Student: What surface of the target does the binder cover? The target is a hemerythrin from Hydrogenophilaceae, and the binder is a 66-residue minibinder.

Target: MANDKSGFTPLEWRPQLAVGHEKIDKDHKRLIELINEVQSLFVTHASMGVLTLALDALHDYTRDHFAREESVMRKIDYPHFHKHAQAHETLVRRLNDLTEKILLAHSQQTSADSLPKENKEALLQLLRDWLIHHVIQEDLKMRDYLLGAAV

Starting binder: MTREELRQAVYDYFKENYYDAFKLVDGEGLSEEEVEEKFDEYMDEMTKDMDAEKLKLMLDVIAGPQ

Tutor: It covers a mostly helical face running from E121 to I136, plus a neighboring patch around R14 and L17. Nonpolar side chains lie among charged ones here. All structures and binding outcomes are computed from models, not measured.

Student: What happens with N17K and M50N in the binder?

Tutor: N17 in helix 1 grazes the target's G7 and E121, while loop residue M50 brushes its H133, I136 and Q137. The design ranks worse. The model cannot place it reliably, and such faint starting contacts do not explain why.

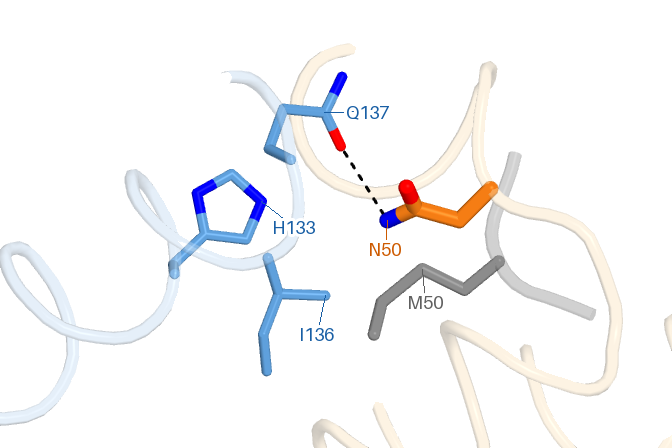
M50N near the target's H133, I136 and Q137, with the old side chain gray, the new one orange and target residues blue. In every panel, a dashed line is a polar contact in that particular model; the description keeps to bonds found in a majority of the models.

Student: How about L57R with P65L?

Tutor: L57 in helix 3 rests against the target's R14, Q16, L17 and I136; P65, in a loop, skims its E12 and R14. Predicted affinity decreases sharply, and no dependable pose emerges. A charged arginine probably suits that partly nonpolar patch poorly, though P65L may contribute.

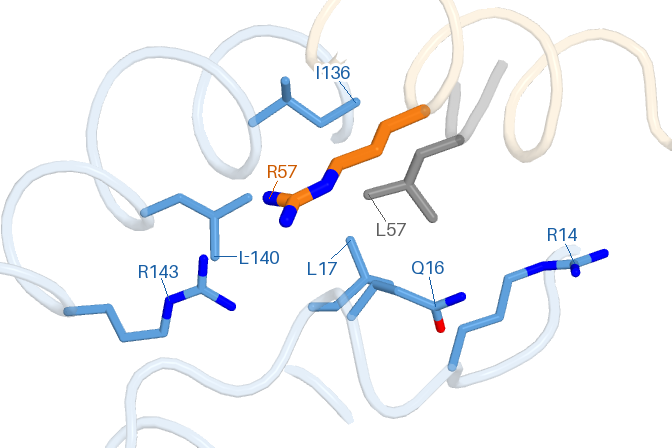
L57R beside the target's R14, Q16, L17 and I136.

Student: And M50K with A63L?

Tutor: M50 lies at the fringe of the target's H133, I136 and Q137, and A63 just reaches its T9 and R128. By the model, this design is much less likely to bind. Its placement is uncertain, leaving the cause unclear.

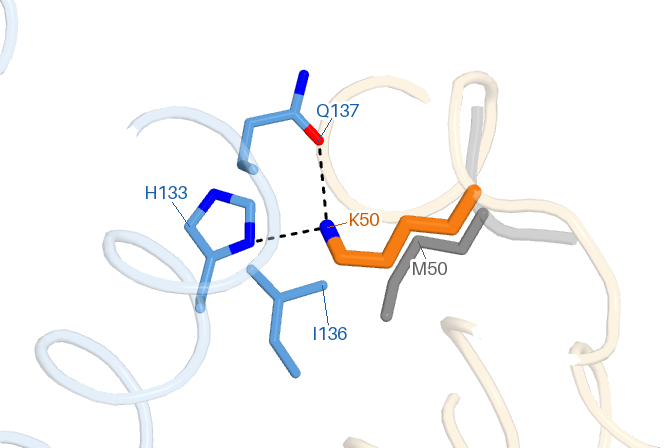
M50K near the target's H133, I136 and Q137.

Student: What do D26E and M46N do?

Tutor: D26 forms a salt bridge with the target's R94. M46 in helix 2 leans on the target's H133 and hydrogen-bonds to it through the backbone. The pair is expected to hurt. N46 keeps those contacts and adds a hydrogen bond, but E26 has no steady partner. Keeping the charge while lengthening the side chain may spoil the bridge's geometry.

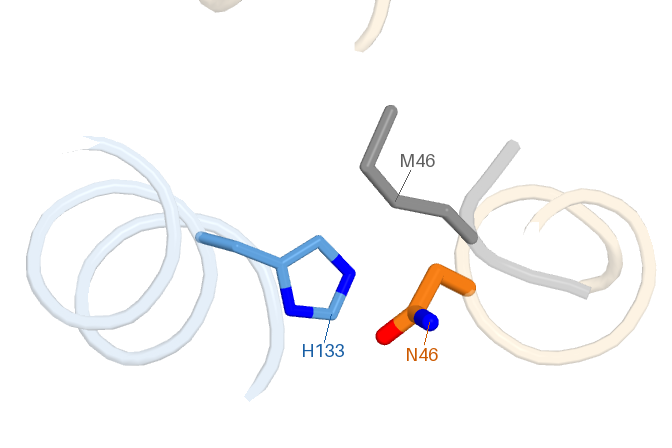
M46N beside the target's H133.

Student: What about A21D and K54L?

Tutor: A21 sits against the target's E121 and A122, and K54 against its I136. This ranks far worse, with no trustworthy pose. Aspartate could crowd the site and repel E121, but its effect cannot be separated from that of K54L.

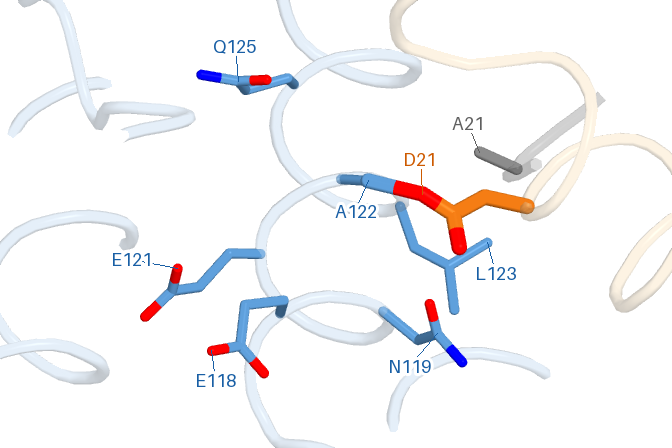
A21D among the target's E118, E121, A122 and Q125.

Student: Suppose we make A21G and I62L.

Tutor: A21 contacts the target's E121 and A122. I62 nestles against its L11 and I132, with a backbone hydrogen bond to R128. Predicted affinity increases, so this becomes the working design. G21 makes a backbone hydrogen bond to E121, perhaps because losing the methyl group allows a closer approach. L62 keeps the R128 bond and now lies against R128 and D129. Elsewhere, binder Y13 gains a hydrogen bond to target R128, and binder D20 a salt bridge to target K117. Either mutation could be responsible.

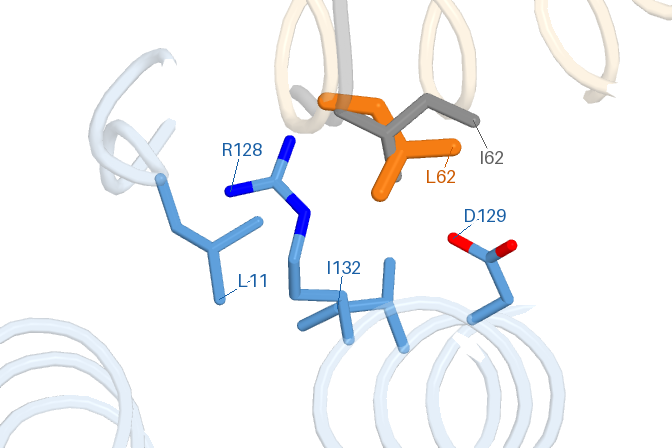
I62L among the target's L11, R128, D129 and I132.

Student: From there, what about G21F and L24N?

Tutor: G21 has its backbone bond to the target's E121, and L24 rests on the target's E118 and N119. The design is less likely to bind, by the model. F21 touches E121, A122 and Q125 but lacks that bond, N24 only brushes target K117, and binder D20 loses its salt bridge. The bulky ring may hold helix 1 away, while asparagine offers less nonpolar surface than leucine.

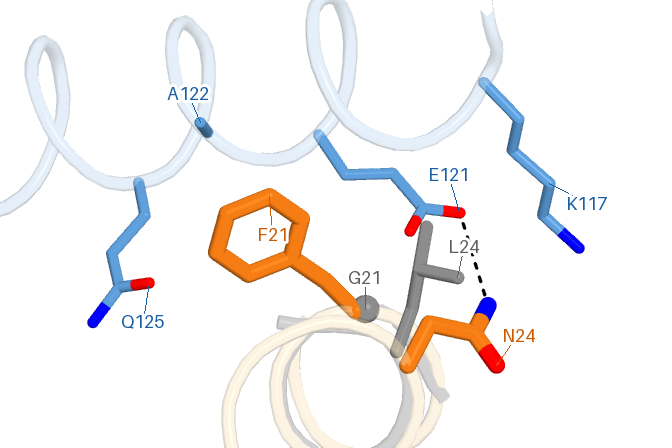
G21F and L24N near the target's K117, E121, A122 and Q125, with the old binder laid onto the new pose.

Student: How do Y13R and Y42F fare?

Tutor: Y13 hydrogen-bonds to the target's R128, and Y42 to its Q125. Replacing them is expected to hurt badly, and the model finds no convincing pose. Plausibly, arginine is repelled by R128, while phenylalanine lacks the hydroxyl needed to bond to Q125.

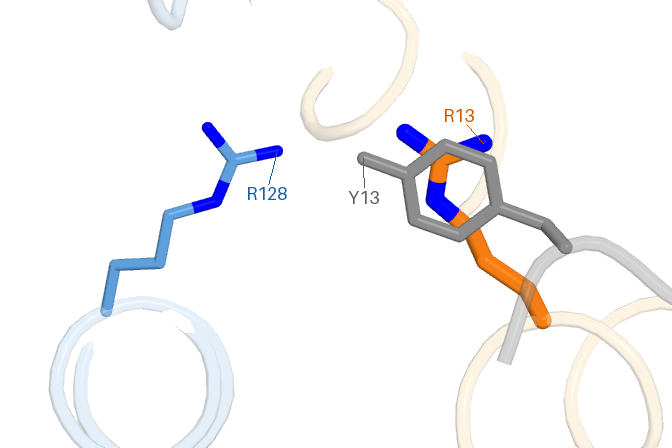
Y13R beside the target's R128.

Student: And F14I with D60E?

Tutor: F14 presses on the target's D129, while D60 hardly reaches its R14. The ranking is essentially unchanged, so the working design stays. I14 still touches D129, and the longer E60 lies along R14 and forms a salt bridge. That bridge may gain little over contact with water, or F14I may offset it.

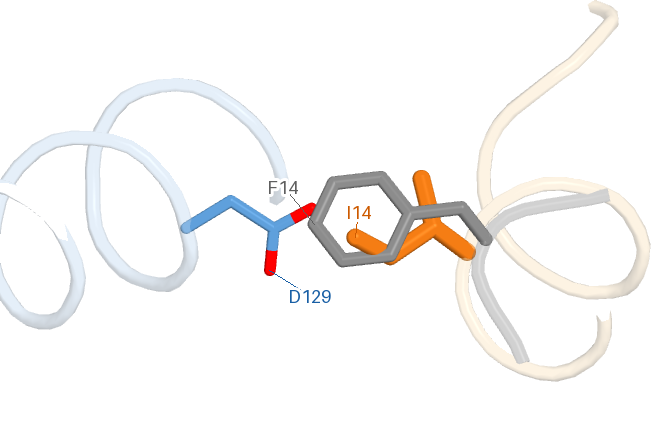
F14I beside the target's D129.

Student: What comes of Y18D and P65N?

Tutor: Y18 lies against the target's Q125 and D129 and hydrogen-bonds to R128 and D129. P65 skims its E12 and R14. By the model, this is much more likely to bind, and it becomes the working design. The pose shifts: D18 contacts target L126 and D129, N65 makes a backbone hydrogen bond to R14, and binder Y13 gains bonds to Q125 and D129. Binder D20 loses its salt bridge.

Student: Doesn't the binder's D18 repel the target's D129?

Tutor: The like charges are close, so that pairing is an unlikely source of the gain. Removing the large ring may let Y13 settle in, and replacing proline may free the tail's backbone. Neither mutation is tested alone.

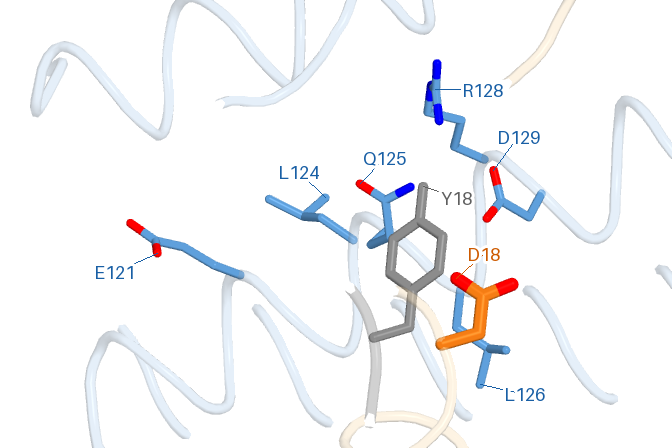
Y18D near the target's Q125, L126, R128 and D129.

Student: What if we add D20E and L24Y?

Tutor: D20 now only grazes the target's A122, and L24 sits against its N119 and L123. Predicted affinity decreases greatly. E20 makes a backbone bond to target E121, and Y24 spreads across L98, K101, E118, N119 and A122, hydrogen-bonding to N119. Yet binder Y13 loses its bonds to Q125 and D129, suggesting that the new contacts displace more valuable ones.

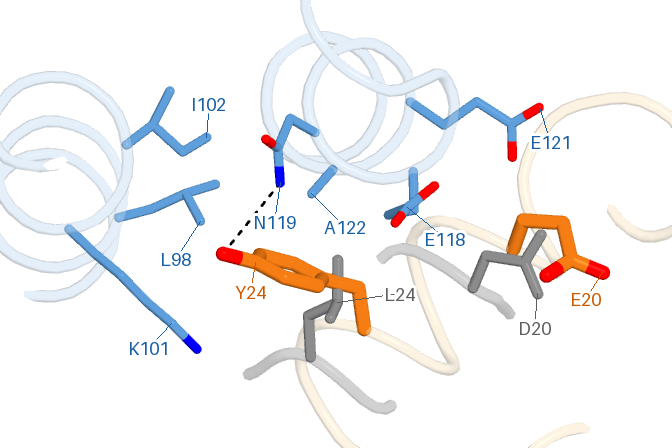
L24Y and D20E near the target's L98, K101, E118, N119, E121 and A122.

Student: How about D18E and M58F?

Tutor: D18 touches the target's L126 and D129, and M58 lies on its H133 and I136. The design ranks worse. The pose moves, and E18 stays near D129's charge without the snug contact. F58 additionally reaches target I132, but binder Y13 again loses its Q125 and D129 bonds. Extra bulk at either position may disturb the fit.

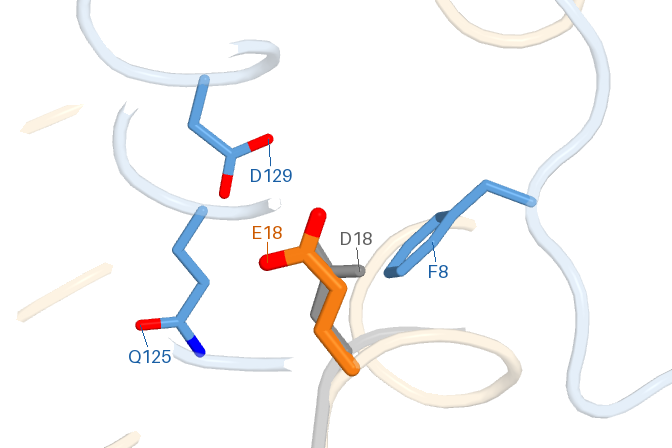
D18E near the target's F8, Q125 and D129, with the old binder laid onto the new pose.

Student: What happens with D26P and L57S?

Tutor: D26 pairs with the target's R94, and L57 covers its R14, Q16, L17 and I136. These mutations are expected to hurt substantially. P26 has no lasting contact, S57 keeps only Q16, and the backbone bonds from binder L62 and N65 disappear. Losing both a salt bridge and nonpolar coverage probably loosens the interface.

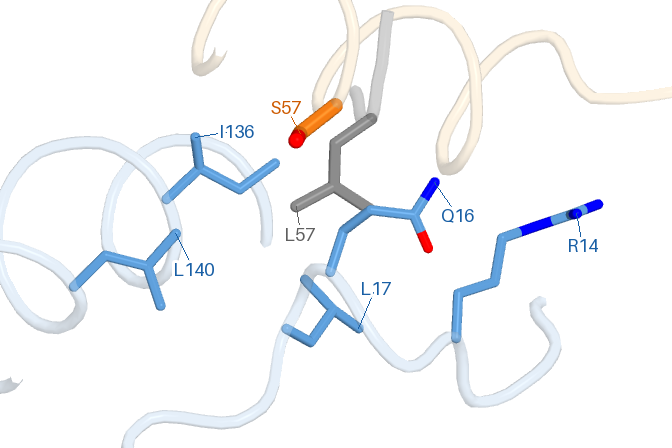
L57S beside the target's R14, Q16, L17 and I136.

Student: And Y42L with A63R?

Tutor: In the working design, Y42 hydrogen-bonds to the target's W130, while A63 lightly touches its T9. This ranks much worse. L42 contacts W130 without the bond, R63 gains nothing, and binder N65 loses its bond to target R14. The missing hydroxyl may matter, as with Y42F, though A63R could share the blame.

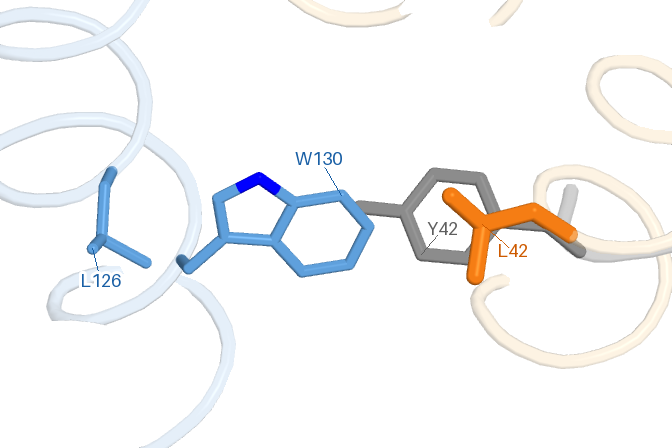
Y42L near the target's L126 and W130.

Student: What about L57A and M58Y?

Tutor: L57 spans the target's R14, Q16, L17 and I136, and M58 meets its H133 and I136. The model rates this far less likely to bind and gives no reliable pose. Alanine probably leaves a gap, and tyrosine may be too bulky and rigid to replace methionine.

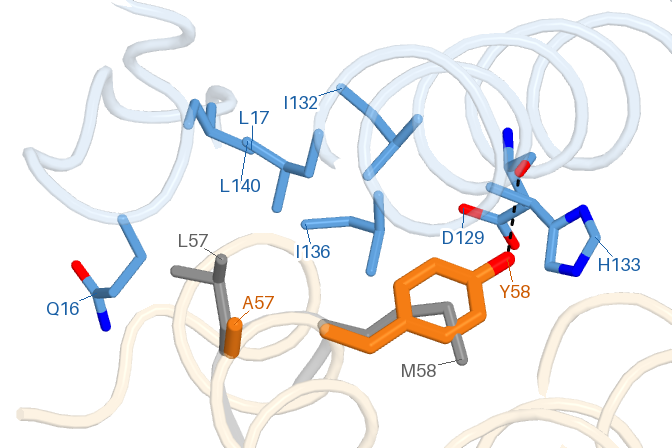
L57A and M58Y near the target's Q16, L17, I132, H133 and I136.

Student: How does E16D with Y42G do?

Tutor: E16 has no stable contact with the target, while Y42 bonds to the target's W130. Predicted affinity decreases steeply. Neither D16 nor G42 holds a contact, and binder N65 loses its bond to target R14. Glycine removes the bonding side chain and may weaken helix 2, although E16D could also affect the fold.

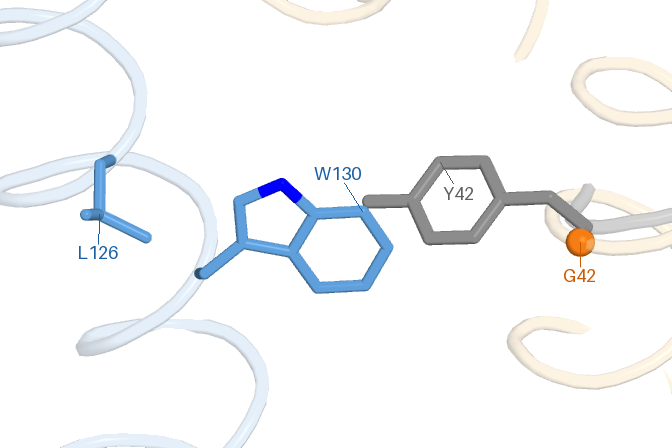
Y42G near the target's L126 and W130.

Student: Which design is best overall?

Tutor: The one carrying Y18D, A21G, I62L and P65N. It ranks far better than the start, and its predicted interface is confident.

Final binder: MTREELRQAVYDYFKENDYDGFKLVDGEGLSEEEVEEKFDEYMDEMTKDMDAEKLKLMLDVLAGNQ

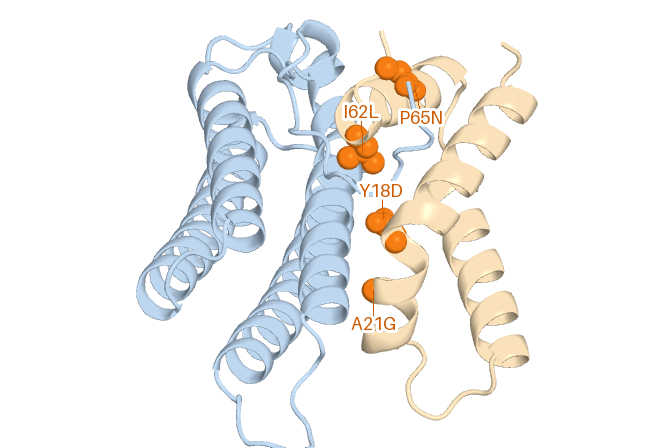
The final complex, with the target pale blue, the binder pale orange and side chains that differ from the start as orange spheres.

Student: So what does this target want from a binder?

Tutor: The predictions favor nonpolar side chains along helix 3: leucine at 57, methionine at 58, valine at 61 and leucine at 62, together covering the target's L17, I132, H133 and I136. They favor tyrosine at binder position 13 to hydrogen-bond with the target's Q125, R128 and D129, and at 42 to bond with its W130. The best design also has aspartate at 26 for the target's R94, leucine at 24 for its N119 and L123, small residues at 18 and 21, and asparagine at 65, with a backbone bond to its R14.

The predictions argue against shrinking or charging L57, replacing Y13 or Y42, and adding bulk at 21, 24 or 58. Mutations always come in pairs here, so these preferences are inferences. Above all, they warn against gaining contacts at the cost of Y13's hydrogen bonds.